# Shaping a nanobody against bis(5'-nucleosyl)-tetraphosphatase

The surface covered by this nanobody is a patch of helices, strand and loops on the asymmetrical bis(5'-nucleosyl)-tetraphosphatase of Pancrustacea. Leucines offer nonpolar packing, while polar and charged side chains around them offer hydrogen bonds and salt bridges.

Target sequence: MAGCEVVKAAGFVIFRRQPALEYLLMQASYGIHHWTPPKGHVEQGEDLLQTAYRETEEEAGLSKNDLLLTNYSETINYEVNSKPKAVTYYLAELSDGASIKLSNEHQDYKWANLEDACKLVNFPEMQKVLRNCDTFLLSKK

Starting nanobody: QVQLQESGGGLVQPGGSLRLSCAASGTTVSKSNMGWYRQAPGKERELVASIHVSGITNYAESVEGRFTISRDNVKNTLYLQMNSLKPEDTAMYYCRDFDSGSWGQGTQVTVSS

Structure prediction before any mutation:
């Protein structure tokens, strides 16, 4: 419908090398306790990258200085409660020495390889994002 | 208030070089996460190079090996050295301070054969 509002959110797919690629997933403390990367809704006056940084600091305790931004990003579109939603994920590496500090919105976190991360998210569009991120990172030398 | 002003764009032949400058005020370039974006006509703005506060850099595949991002802490200026320029590098180039979210007004780069 022409007047239908799209809910916009942004977040980070965060990876580390140990030495293989692992992705940060966080478990919601509410609902069905789903697993996602850190993300949240765009607030007034923010662009998508500002939102991604703010939400990641709020949810995972990671500042901009803890994240090494890559040039990769991807937007997924889906519906929640019959409303369209667009989530943009930027891809960033965790800098050495950074640690996760959960907020009340999440009850657990996990570093997982691609296969396990895809099992945890259990959502095709997010699985596609993770696979695309992994392909991008493996193509870099 | 963060203010960013780009300069150094222009018309150049393929294979040529340009150095873009982004003079900053209201932020300290050496303590900021910053980057260069470009926008060609009819395309979305894309990140081409970034520099983390630690000094670690990242580049788009299309420019890697040809472009170098750097900063001068004394002049409080971010640079983009662009070598081996190609027609597909033609775009408006923008400096961005990731910490504040601020953008410069842009400088045009045109690579014409």

Every structure and binding outcome here comes from computation, not measurement. Residues are numbered sequentially along each chain, without an antibody scheme.

In the starting model, the binder's CDR2 lies along the target strand and its flanks: H52 and V53 meet target N65, I56 rests on target L68, and N58 on target T70. In CDR3, R96 forms a salt bridge with target D47, and F98 lies against target L49 and L69. Each step is compared with the working design, the best so far, and only improvements carry forward.

## The margins of CDR2 and CDR3

Step 1 is D99M, and the predicted affinity for the target falls. Binder D99, in CDR3, only grazes target K64, and the methionine variant cannot be placed reliably. A long nonpolar side chain may be ill suited to these polar surroundings.

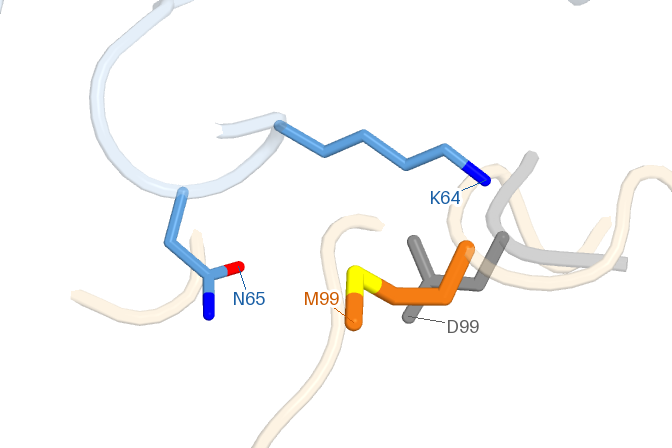
D99M near target K64 and N65, with the old side chain gray, the new one orange and target residues blue. Only one of the repeated predictions is pictured each time, with dashes for its possible hydrogen bonds; the text counts only contacts that most of the models share.

Step 2, S54D, is predicted to make the nanobody bind worse. Serine at this CDR2 position brushes target L68, while aspartate yields no dependable model of the complex. Placing a charge beside a leucine may be the cost.

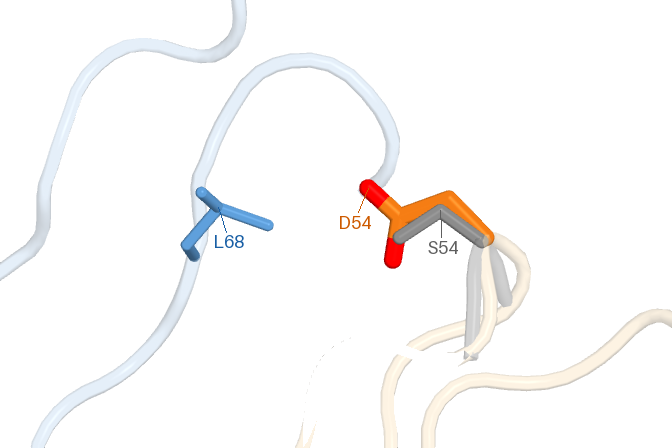
S54D overlaid on the earlier pose, beside target L68.

With G101K in step 3, the modelled binder appears to hold the target less tightly. This CDR3 glycine makes only glancing contact with target Q50. The lysine variant's placement is uncertain, so contacts do not explain the loss.

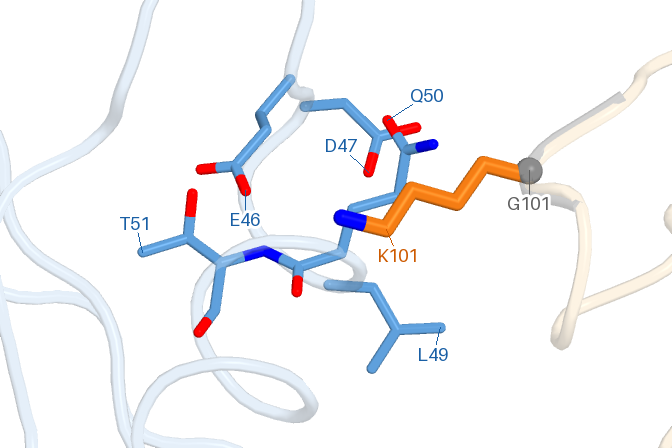
G101K overlaid on the earlier pose, with target E46, D47, L49, Q50 and T51.

## Around target K64, N65 and the strand

Step 4 combines I56T/D99N/S100I, and predicted affinity rises sharply. Binder T56 keeps the packing that isoleucine made on target L68. N99 now rests against target K64 and hydrogen-bonds to target N65, whereas I100 loses the backbone hydrogen bond that serine made to target Q50. Elsewhere, N33 in CDR1 gains a hydrogen bond to the backbone of target K64, and the backbone of framework L47 gains one to target N71.

Unlike aspartate, the asparagine side chain can both donate and accept hydrogen bonds, which may suit a neighboring amide. Still, no swap can be credited alone, and all three enter the working design.

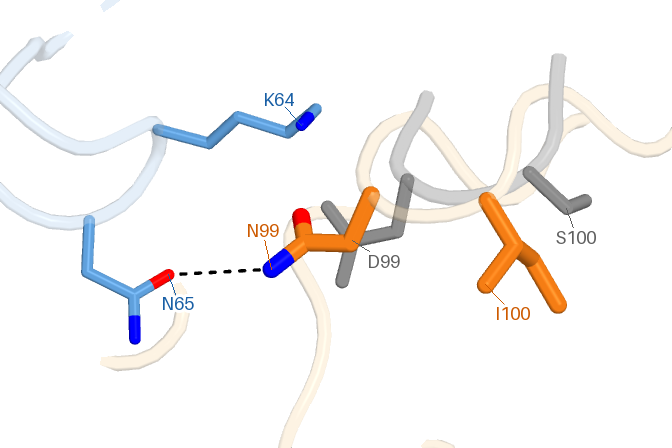
D99N and S100I, with target K64 and N65.

Step 5, T56P, makes predicted binding worse. Both residues lie against target L68, so that contact does not explain the difference. Proline may constrain the CDR2 backbone unfavorably.

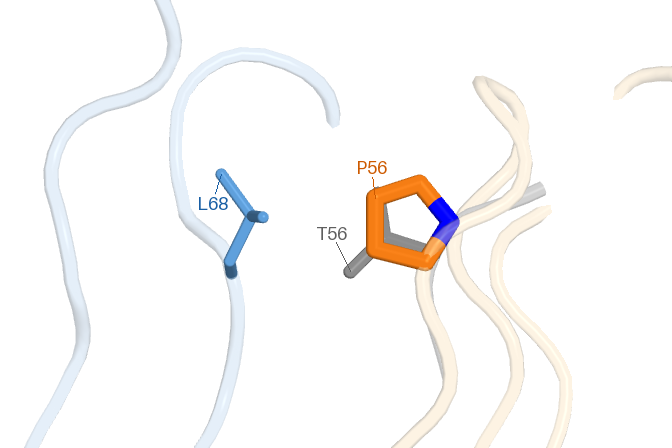
T56P beside target L68.

With S50R/Y59N/N99T in step 6, the binder is predicted to bind far less tightly. Beforehand, binder S50 just reaches target L69, binder Y59 skims target N71 and K140, and binder N99 engages target K64 and N65. The variant has no trustworthy bound arrangement. Losing the asparagine is a plausible cause, but either CDR2 swap could contribute.

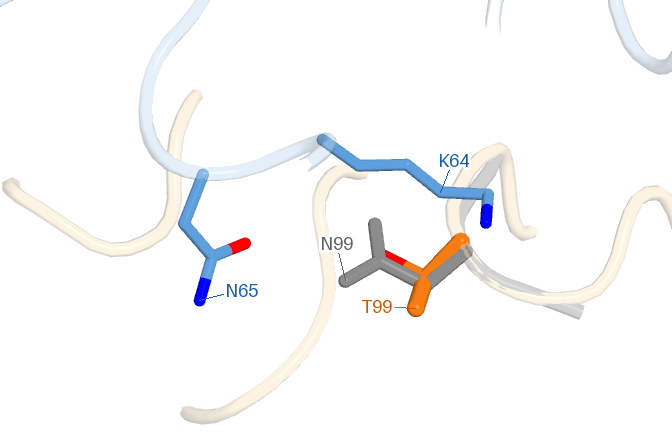
N99T overlaid on the earlier pose, with target K64 and N65.

Step 7 is N99I alone, and computed affinity falls steeply. The new contacts are uncertain, but an isoleucine side chain cannot reproduce the hydrogen bond to target N65. This suggests that the amide matters in the working design.

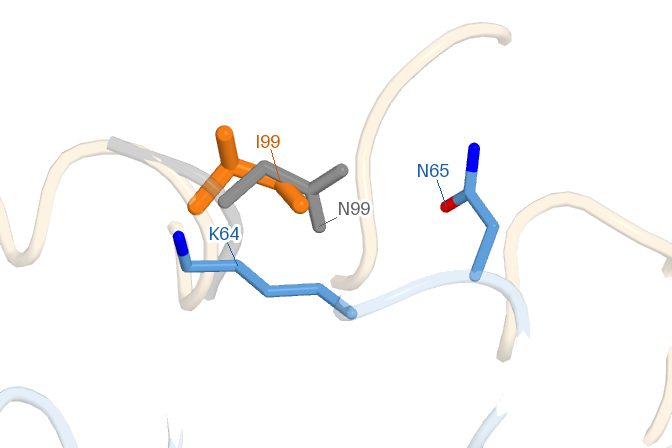
N99I beside target K64 and N65.

Step 8, S50L, is expected to make binding much worse. The serine scarcely contacts target L69, and although leucine might seem a natural partner there, no reliable complex emerges. There may be too little room for it.

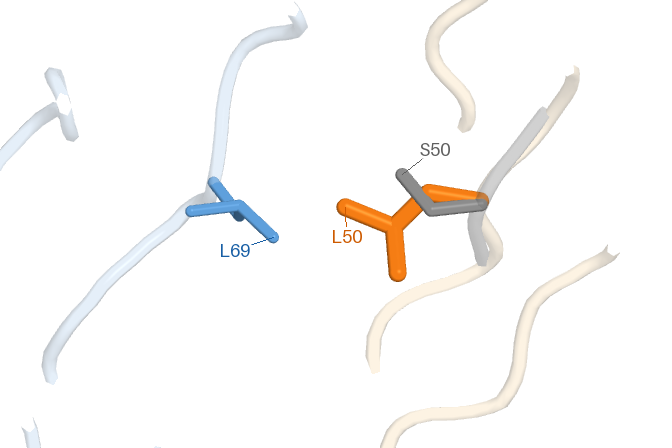
S50L overlaid on the earlier pose, beside target L69.

## The salt bridge and the neighboring loop contacts

With Y59R/R96Y/N99F in step 9, the modelled binder appears to grip far less tightly. The swaps remove the charge paired with target D47 and the amide bonded to target N65, and put an arginine near target K140. Any of these could hurt, and without a settled pose their effects cannot be traced.

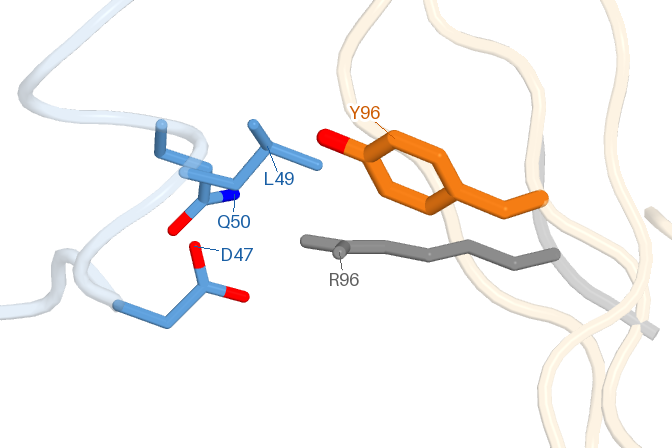
R96Y with target D47, L49 and Q50.

Step 10 is T56L, and predicted affinity drops a long way. Threonine sits against target L68, whereas the leucine variant cannot be positioned with confidence. Threonine and the original isoleucine both branch at the beta carbon, unlike leucine and proline, so shape may matter more here than hydrophobicity.

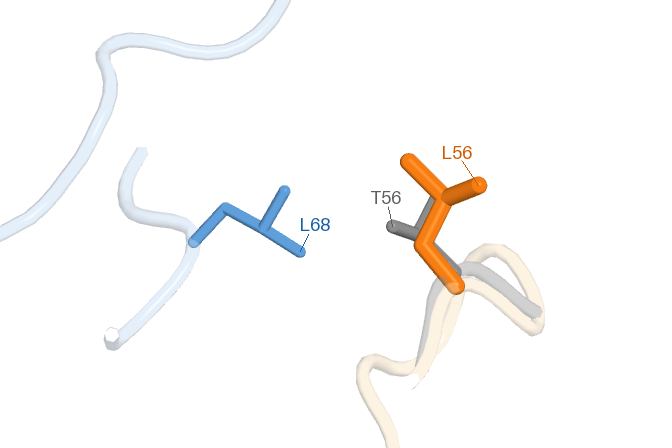
T56L beside target L68.

Step 11, N99F, makes computed binding far worse. The asparagine's contacts with target K64 and N65 give way to an uncertain pose. Phenylalanine, like isoleucine, lacks a hydrogen-bonding group, strengthening the inference that this site favors a small amide.

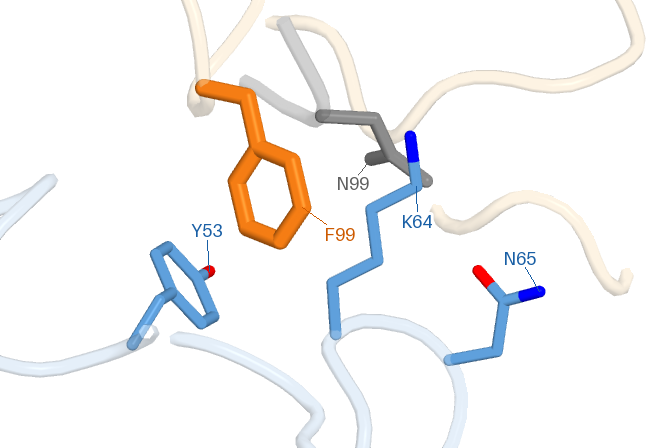
N99F with target Y53, K64 and N65.

With S54Y/T56L/F98Y in step 12, the binder is expected to bind much less tightly. In the working design, S54 and T56 adjoin target L68 and F98 leans on target L69; the variant gives no dependable contacts. T56L causes a large predicted loss by itself, so this says little about either tyrosine.

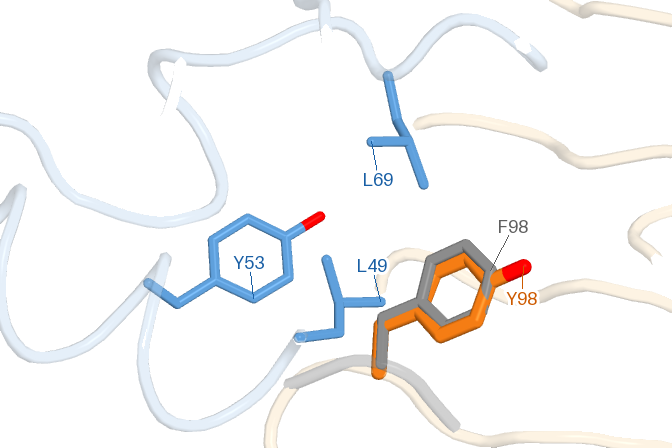
F98Y overlaid on the earlier pose, with target L49, Y53 and L69.

Step 13 is R96K, and modelled affinity falls sharply. Lysine keeps the positive charge, yet the complex is no longer well defined. The salt bridge to target D47 probably depends on arginine's reach and its flat guanidinium group, which pairs well with a carboxylate.

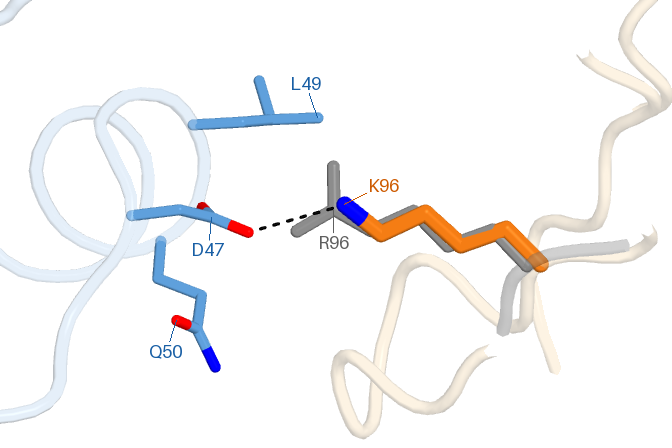
R96K with target D47, L49 and Q50.

Step 14, Y59L/R96T/N99I, is predicted to make binding far worse. Binder Y59 had only light contacts, but the other swaps remove partners of target D47 and N65, and no convincing pose remains. N99I alone already gives a large predicted loss, so the other contributions are unknown. The working design is still that of step 4.

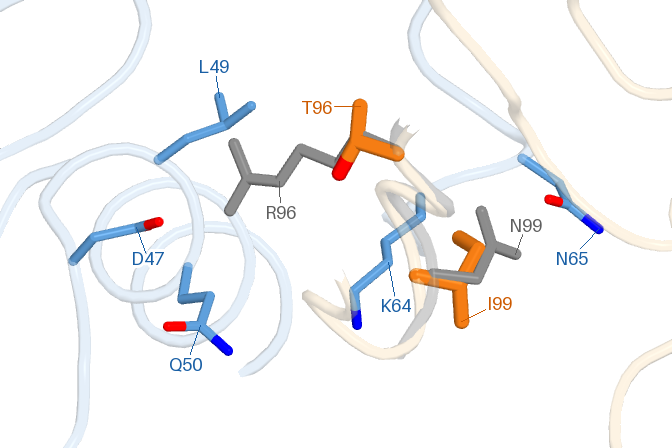
N99I and R96T overlaid on the earlier pose, with target D47, L49, Q50, K64 and N65.

## CDR3 and the target helices

With G101W in step 15, the modelled binder appears to bind far more tightly. Where glycine hardly reached target Q50, tryptophan spreads across target L49, Q50, Y53 and K64. Its broad, rigid ring probably covers nonpolar surface that the flexible, charged lysine could not, although lysine was tried in an earlier design.

The interface also adjusts. Binder H52 gains a hydrogen bond to the backbone of target L67, and binder N58 gains one to the backbone of target T70 while settling against target L69. Framework L47 loses its packing and hydrogen bond with target N71, and binder F98 leaves target L69. G101W is carried forward.

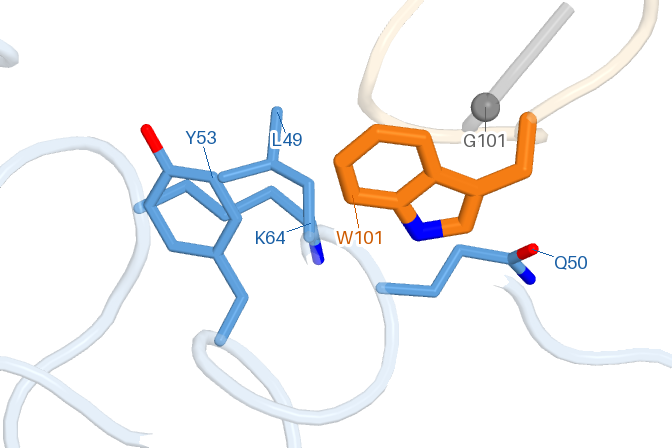
G101W with target L49, Q50, Y53 and K64.

Step 16 is F98M, and predicted affinity rises. Phenylalanine lay against target L49, while methionine only brushes target L49 and K64. Binder N99 gains packing on target K64 relative to the preceding model. The methionine's own contacts do not explain the improvement, though its flexibility may help its neighbors settle. This swap is also kept.

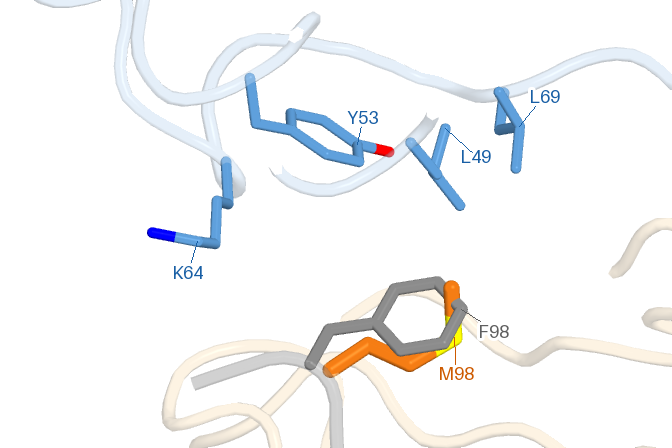
F98M with target L49, Y53, K64 and L69.

## The whole interface

The best design carries I56T/F98M/D99N/S100I/G101W. It is predicted to bind far better than the start, with a confidently modelled interface.

Final nanobody: QVQLQESGGGLVQPGGSLRLSCAASGTTVSKSNMGWYRQAPGKERELVASIHVSGTTNYAESVEGRFTISRDNVKNTLYLQMNSLKPEDTAMYYCRDMNIWSWGQGTQVTVSS

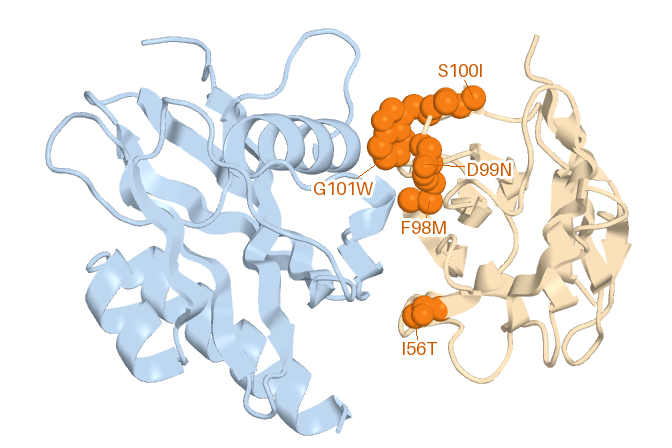
The final complex, with the target pale blue, the binder pale orange and side chains that differ from the start as orange spheres.

The predictions favor three anchors in CDR3: arginine at 96 to pair with target D47 and hydrogen-bond to target Q50, asparagine at 99 for target K64 and N65, and tryptophan at 101 across the helices. With that tryptophan present, they prefer methionine to phenylalanine at binder position 98.

Binder N33, H52 and N58 supply hydrogen bonds to the target backbone, and framework E64 forms a salt bridge with target K140, although none of these positions was varied. In CDR2, the predictions favor keeping small serines at 50 and 54 and threonine at 56. On the binder, they disfavor leucine at 50, aspartate at 54, proline or leucine at 56, nonpolar side chains at 99, and lysine at either 96 or 101.